A tryptophan sits on an exposed loop of the target, a thioredoxin domain-containing protein from the Chlorella clade, right beside the cysteines of the classic thioredoxin motif. The binder facing it is a helical miniprotein of 84 residues. Every structure and effect described here comes from comparing computer predictions of the complex, and none has been measured.

The target sequence: MLAACSRALVRQQRVAPALWQTARHYAAGGSKVVELQSDAEYQQALKDLTTSKGAAVIDFTAKWCGPCKMIAPIYEELAAELGDKVKFYKIDIDNEAVQQAVIENSVAAVPTFIGYQGPDRVTAFSGADKAMLKRMALELSGSLAKSK

The starting binder: DYYLLEEIIEIFERVLRMDFSEEELEELISIMRNLIEELEREIERLERSDDDDAEEELFYARQAKFAAKQILYQAEIRLEKKRQ

Predicted complex (target, then binder):
Amino acid sequence: MLAACSRALVRQQRVAPALWQTARHYAAGGSKVVELQSDAEYQQALKDLTTSKGAAVIDFTAKWCGPCKMIAPIYEELAAELGDKVKFYKIDIDNEAVQQAVIENSVAAVPTFIGYQGPDRVTAFSGADKAMLKRMALELSGSLAKSK
Amino acid sequence: DYYLLEEIIEIFERVLRMDFSEEELEELISIMRNLIEELEREIERLERSDDDDAEEELFYARQAKFAAKQILYQAEIRLEKKRQ
Repeated sequence: MLAACSRALVRQQRVAPALWQTARHYAAGGSKVVELQSDAEYQQALKDLTTSKGAAVIDFTAKWCGPCKMIAPIYEELAAELGDKVKFYKIDIDNEAVQQAVIENSVAAVPTFIGYQGPDRVTAFSGADKAMLKRMALELSGSLAKSK
Repeated sequence: DYYLLEEIIEIFERVLRMDFSEEELEELISIMRNLIEELEREIERLERSDDDDAEEELFYARQAKFAAKQILYQAEIRLEKKRQ
């Protein structure tokens, strides 16, 4: 048995399963979804989009929202796939520090997804519609707009 | 509870689109405050419940409370502007 093979097996076997999952997650680049923790962070995110002329999605979500939890894996997958072209944010609507963002975007239900191109809100929908979420992200990335 | 949520969302959309008198805004604020209090009590009751469907009812009650709070905020802003 080669020494390199033995070292790899021993390292994997000595690392606790939860710690191994954490290390693998960091090695894969981690989650590309950024939670905005304050209205200042939200305003900075919009300023960054204006400067870069980039695109973004904001997921307005809540911890008590079952449909939000069901669609979250799709949102994470899109962020991993398209994160170099589209910024993926989330806001907890119960976070009192981010209420200006909730009010300014006229959010009254969760989940709500709002798409931005630079400073402009260009698309929005409410509900855990996986197909609409995928379409929104692809259109913002430029991947779907040419196939229209 | 689902039907209640649907009605509250419709009211919110009307508040975004339509002009309301000062008297209408005052009435809407009062109604929304009372509704929020009632929903808070209902949420507390459901949180203590062992019923199998309490989780679904909690979801709709919490959605309704969130929507009612957004209506309340919009109505308060508009009322303040009308009184200036």

The site combines the target's loops around Trp64 and from Ser106 to Val110 with helical residues such as Pro67, Val102 and Ile103. The binder meets it with its first and third helices. Each mutant is built on the best design so far and compared with it.

## Q70V

What happens when the binder's Gln70, which rests against the target's Ala108, becomes valine? Predicted binding is much weaker, and glutamine stays. Val70 only grazes the target's Val102 and Val107, so a short, branched, nonpolar side chain seems a poor match for this stretch of loop.

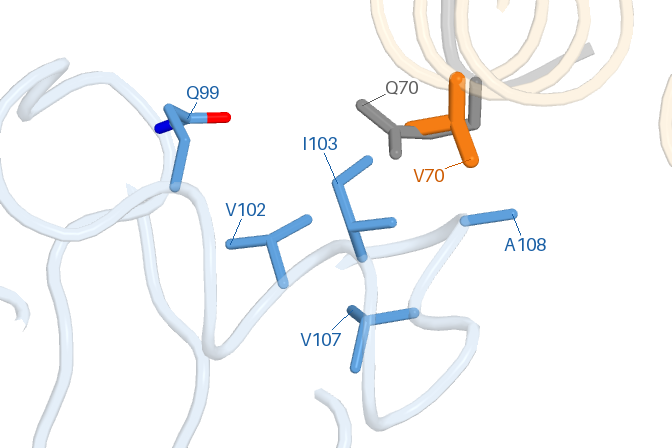
Q70V near the target's Val102, Val107 and Ala108, with the old side chain gray, the new one orange and target residues blue. Only one of the repeated predictions is pictured each time, with dashes for its possible hydrogen bonds; the description keeps to bonds found in a majority of the models.

## R62M

The binder's Arg62 lies against the target's Trp64, so what does uncharged methionine do there? The modelled interface is essentially unchanged, and the substitution is not kept. Met62 leans on the same ring, suggesting that arginine's charge is dispensable.

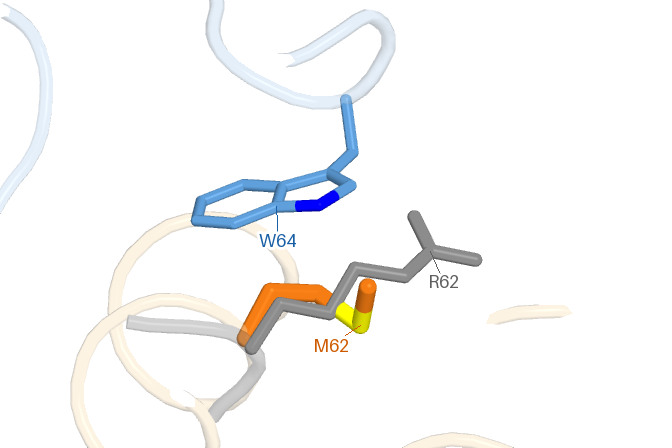
R62M beside the target's Trp64.

## F66A/Y73R

The binder's Phe66 nestles among the target's Ile93, Val102, Val107, Ala108 and Ala109, while Tyr73 covers Ile103. How do alanine and arginine fare in their places? The mutant underperforms badly in silico, with no reliable placement on the target. Emptying a hydrophobic pocket is a plausible cause, though a charge beside Ile103 may contribute.

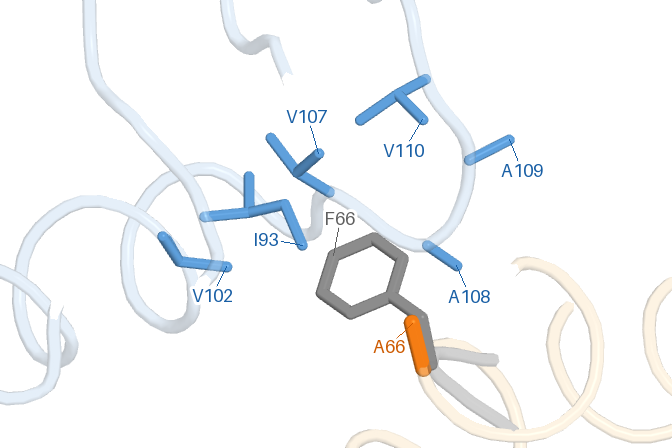
F66A, overlaid on the earlier design's pose, with the target's Ile93, Val102 and Val107 to Val110.

## Q63Y

What does tyrosine do in place of the binder's Gln63, which touches the target's Trp64 and Val110 and hydrogen-bonds to the Val110 backbone? It is expected to reduce affinity sharply.

Yet Tyr63 keeps those interactions and adds the target's Ala109. The binder also gains a salt bridge from Lys69 to the target's Glu96 and a hydrogen bond from Gln74 to the Ile103 backbone, while its Ile9 leaves Ala108. The contacts don't explain so large a decline, though the bulky ring may shift the binder.

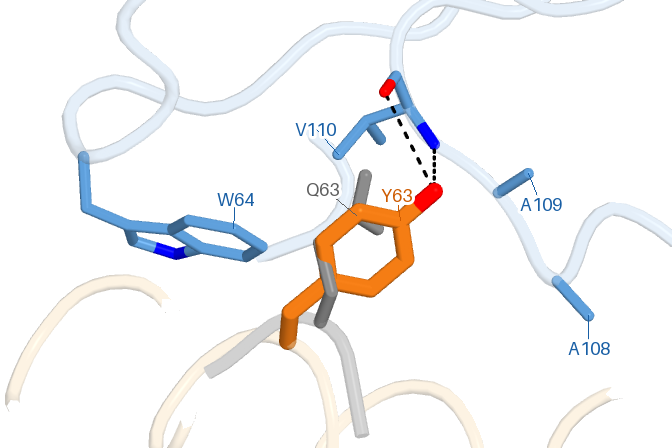
Q63Y with the target's Trp64, Ala108, Ala109 and Val110.

## R62H

How does histidine compare with the binder's Arg62 against the target's Trp64? Predicted binding is stronger, making this the best design so far. His62 still contacts Trp64, although the binder's Gln63 no longer packs against Val110. A compact aromatic ring may suit the tryptophan better than the flexible chains of arginine or methionine.

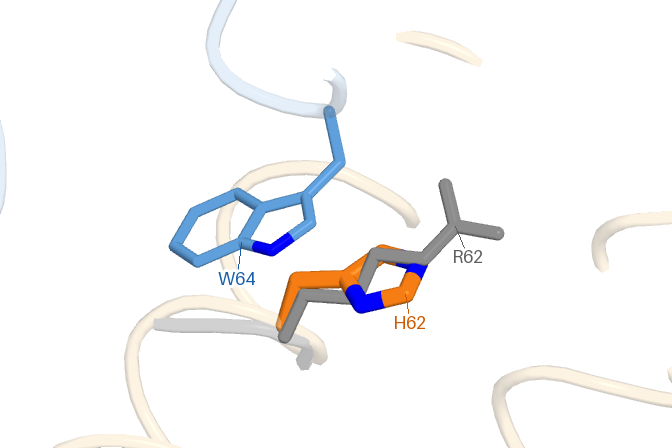
R62H next to the target's Trp64.

## Y73A/E80A

The binder's Tyr73 sits on the target's Ile103, and Glu80 has no lasting contact. What if both become alanine? The modelled interface improves, and both substitutions carry forward. Ala73 still reaches Ile103, while Ala80 stays clear of the target. A methyl group appears sufficient at 73, but the gain could come from either change.

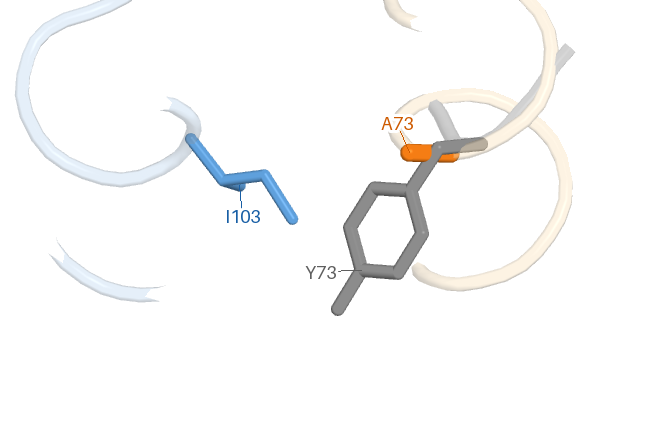
Y73A beside the target's Ile103.

## F12H/H62R

What comes of putting histidine at the binder's Phe12, which touches the target's Ser106 and Ala108, while returning His62 to arginine beside Trp64? The pair falls far short in silico. Both positions keep their partners, and the binder's Ala67 now meets Ala108. Undoing R62H probably accounts for some of the loss, and the more polar ring at 12 may add to it.

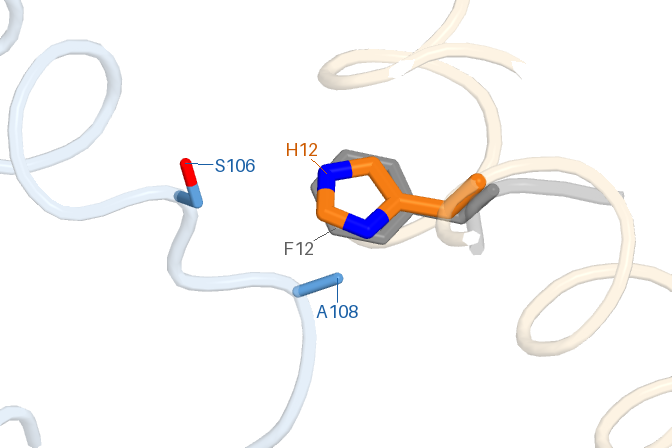
F12H with the target's Ser106 and Ala108.

## L16K/F66Y/A73M

The binder's Leu16 touches the target's Ser106, Ala73 touches Ile103, and Phe66 occupies its pocket, now also contacting Trp64. What is the effect of lysine at 16, tyrosine at 66 and methionine at 73? Predicted binding is far weaker, and no convincing complex forms. Burying a hydroxyl among nonpolar groups could be costly, but the other two substitutions may share the blame.

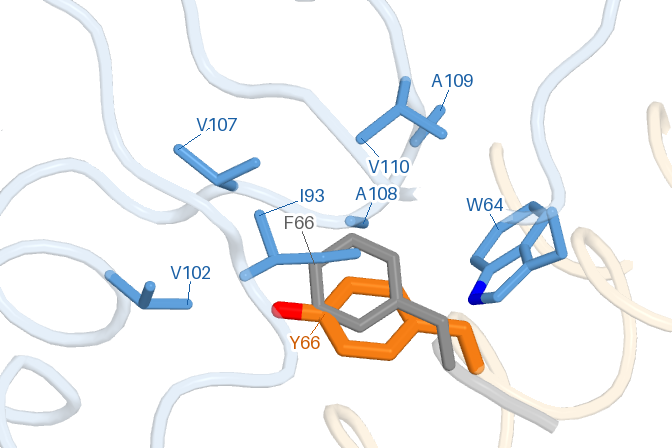
F66Y with the target's Trp64, Ile93, Val102 and Val107 to Val110.

## F12H/Q74F

How does histidine at the binder's Phe12, over the target's Ser106 and Ala108, combine with phenylalanine at Gln74, which just brushes Ile103? The modelled interface deteriorates markedly. His12 keeps the same neighbors, and Phe74 finds no stable partner. Two poor mutants now share F12H, hinting that this position prefers a nonpolar ring, though neither tests it alone.

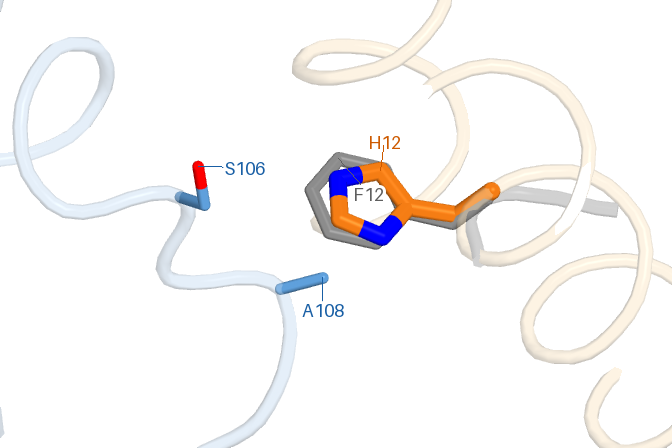
F12H against the target's Ser106 and Ala108.

## F59L/Q63N

The binder's Phe59 spans the target's Trp64, Cys65 and Pro67, while Gln63 touches Trp64 and bonds to the Val110 backbone. What do the smaller leucine and asparagine do? Together they are expected to reduce affinity greatly. Leu59 loses Cys65, and Asn63 keeps Trp64 but loses the hydrogen bond, presumably because it is one carbon shorter. Either loss could matter.

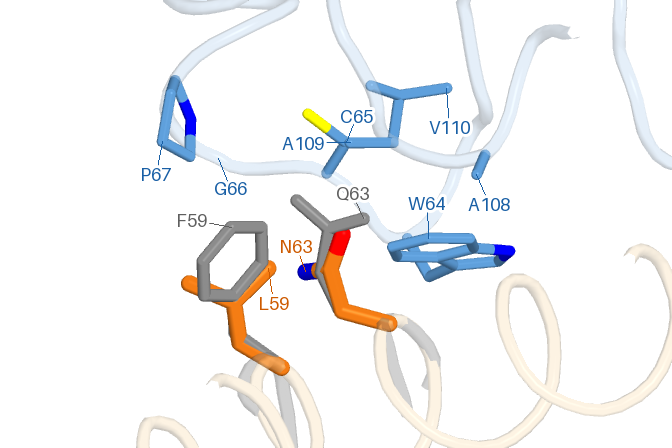
F59L/Q63N with the target's Trp64 to Pro67 and Ala108 to Val110.

## Q63N/Q70K

What if asparagine replaces the binder's Gln63, the partner of the target's Trp64 and Val110 backbone, and lysine replaces Gln70 beside Ala108? This mutant underperforms by a wide margin in silico, and its position on the target is uncertain. A shortened amide and a charge pressed against the loop are both possible causes.

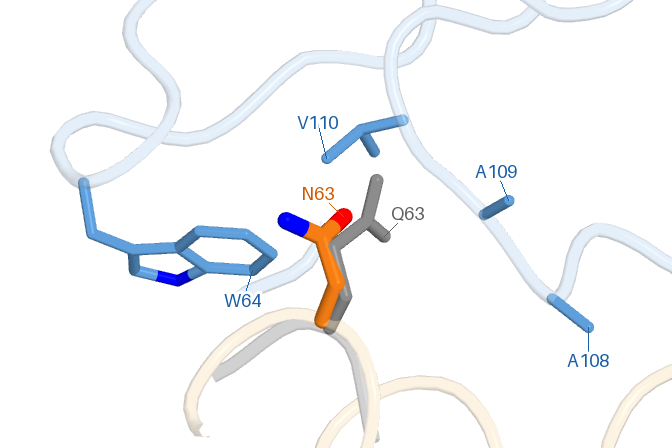
Q63N, superimposed on the earlier design's pose, with the target's Trp64 and Ala108 to Val110.

## L5F/I11L/Q70S

The binder's Leu5 and Ile11 make no consistent contact, and Gln70 leans on the target's Ala108. How do phenylalanine, leucine and serine perform in these respective positions? They are expected to enhance affinity, and the mutant becomes the best design so far.

Phe5 reaches the target's Ala109, while Leu11 stays out of contact. Ser70 retains Ala108 and hydrogen-bonds to the Val107 backbone, which a valine side chain cannot do. The binder's Phe66 also gains Val110, and its Ile77 meets Ile103. The new ring and the hydroxyl both look helpful, but their effects cannot be separated.

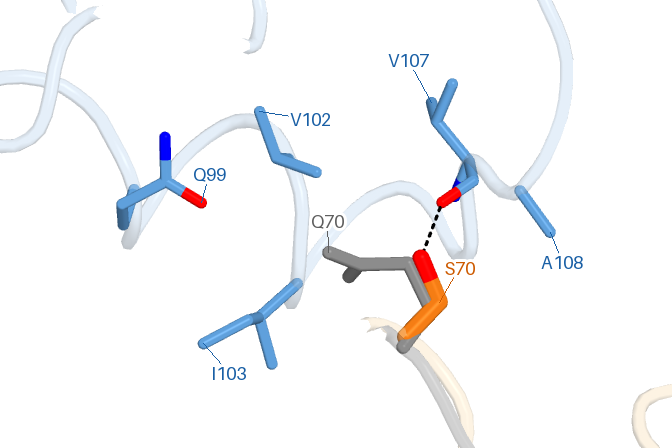
Q70S near the target's Val102, Ile103, Val107 and Ala108.

## I9F

What does phenylalanine do at the binder's Ile9, which contacts the target's Ala108? Predicted binding holds level, so isoleucine remains. Phe9 touches both Ala108 and Ala109, a reminder that extra contact need not bring a gain.

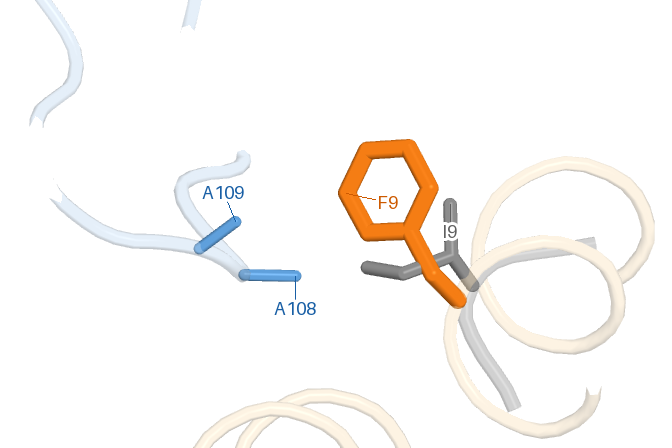
I9F beside the target's Ala108 and Ala109.

## Y3E/I9L/E40Q

How does the binder respond to leucine at Ile9, against the target's Ala108, plus glutamate at Tyr3 and glutamine at Glu40, both outside the interface? It performs about equally in silico, and none of these is retained. Leu9 keeps Ala108 and the other two remain out of contact, consistent with a conservative swap at a tolerant position.

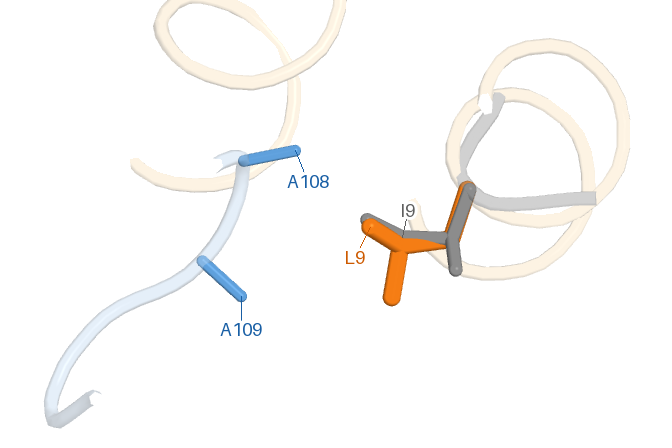
I9L with the target's Ala108 and Ala109.

## E55D

The binder's Glu55, in the third helix, has no regular partner on the target, so what does aspartate change? Expected affinity is much the same, and glutamate stays. Asp55 preserves the charge and likewise makes no lasting contact.

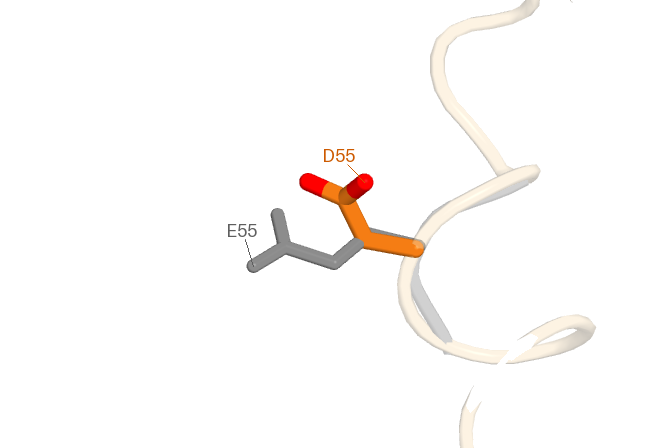
E55D, with no target residue near enough to draw.

## I9M/F59M

What does methionine do at both the binder's Ile9, on the target's Ala108, and Phe59, across Trp64, Cys65 and Pro67? The modelled interface deteriorates, and the pair is dropped. Met9 touches Ala108 and Ala109, but Met59 only skims Trp64 and Gly66, and the binder's Ile77 loses Ile103. Since position 9 accepts other hydrophobic residues, the missing ring at 59 is the likelier cause, though it is not tested alone.

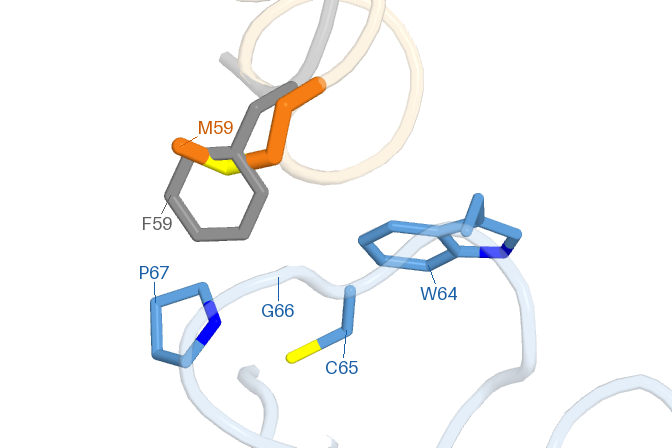
F59M with the target's Trp64, Cys65, Gly66 and Pro67.

## E76Q

What follows from neutralizing the binder's Glu76, which has no steady hold on the target? Predicted binding hardly moves, and the substitution is not adopted. Gln76 also lacks a partner, so this charge probably matters little to the interface.

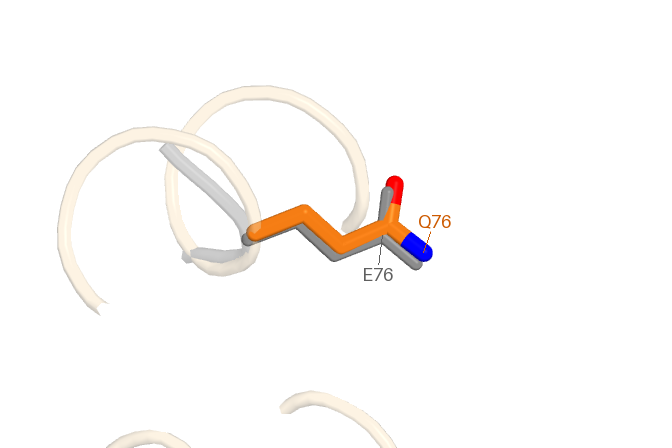
E76Q, with no target residue within drawing range.

## What this target wants

The best design overall carries L5F/I11L/R62H/Q70S/Y73A/E80A. It far outperforms the starting binder in silico, and its interface is predicted with confidence.

Its sequence: DYYLFEEIIELFERVLRMDFSEEELEELISIMRNLIEELEREIERLERSDDDDAEEELFYAHQAKFAAKSILAQAEIRLAKKRQ

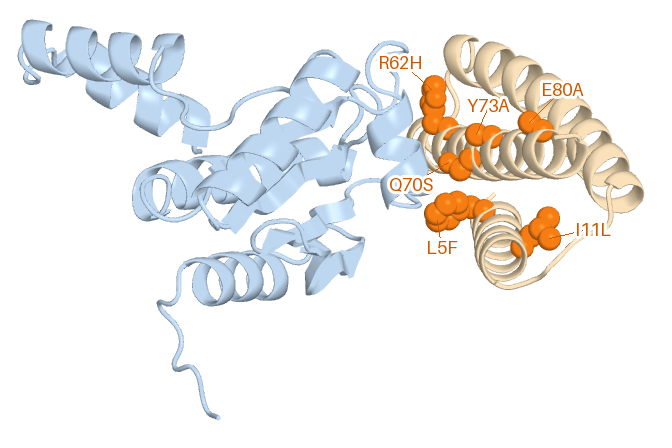
The final complex, with the target pale blue, the binder pale orange and side chains that differ from the start as orange spheres.

The predictions favor a binder with aromatic rings around the target's Trp64: Phe59 across that residue, Cys65 and Pro67, and His62 alongside. The binder's Phe66 fills the hydrophobic pocket between the target's Ile93, Val102 and the loop from Val107 to Val110.

Uncharged polar side chains of the right length suit the target's exposed backbone. The binder's Gln63 bonds to Val110, Ser70 to Val107 and, in the final model, Gln74 to Ile103. Nonpolar residues complete the interface, with the binder's Phe5, Ile9, Phe12 and Leu16 lining the target's Ser106 to Ala109, and Ala73 and Ile77 meeting Ile103. Position 9 accepts several hydrophobic shapes, and the changes at the binder's noncontacting positions 3, 40, 55 and 76 appear neutral.

The clearest things to avoid in the binder, each tested alone, are valine at 70 and tyrosine at 63. With less certainty, because they come in combinations, the predictions also disfavor replacing Phe59 or Phe66, shortening Gln63, and putting histidine at 12.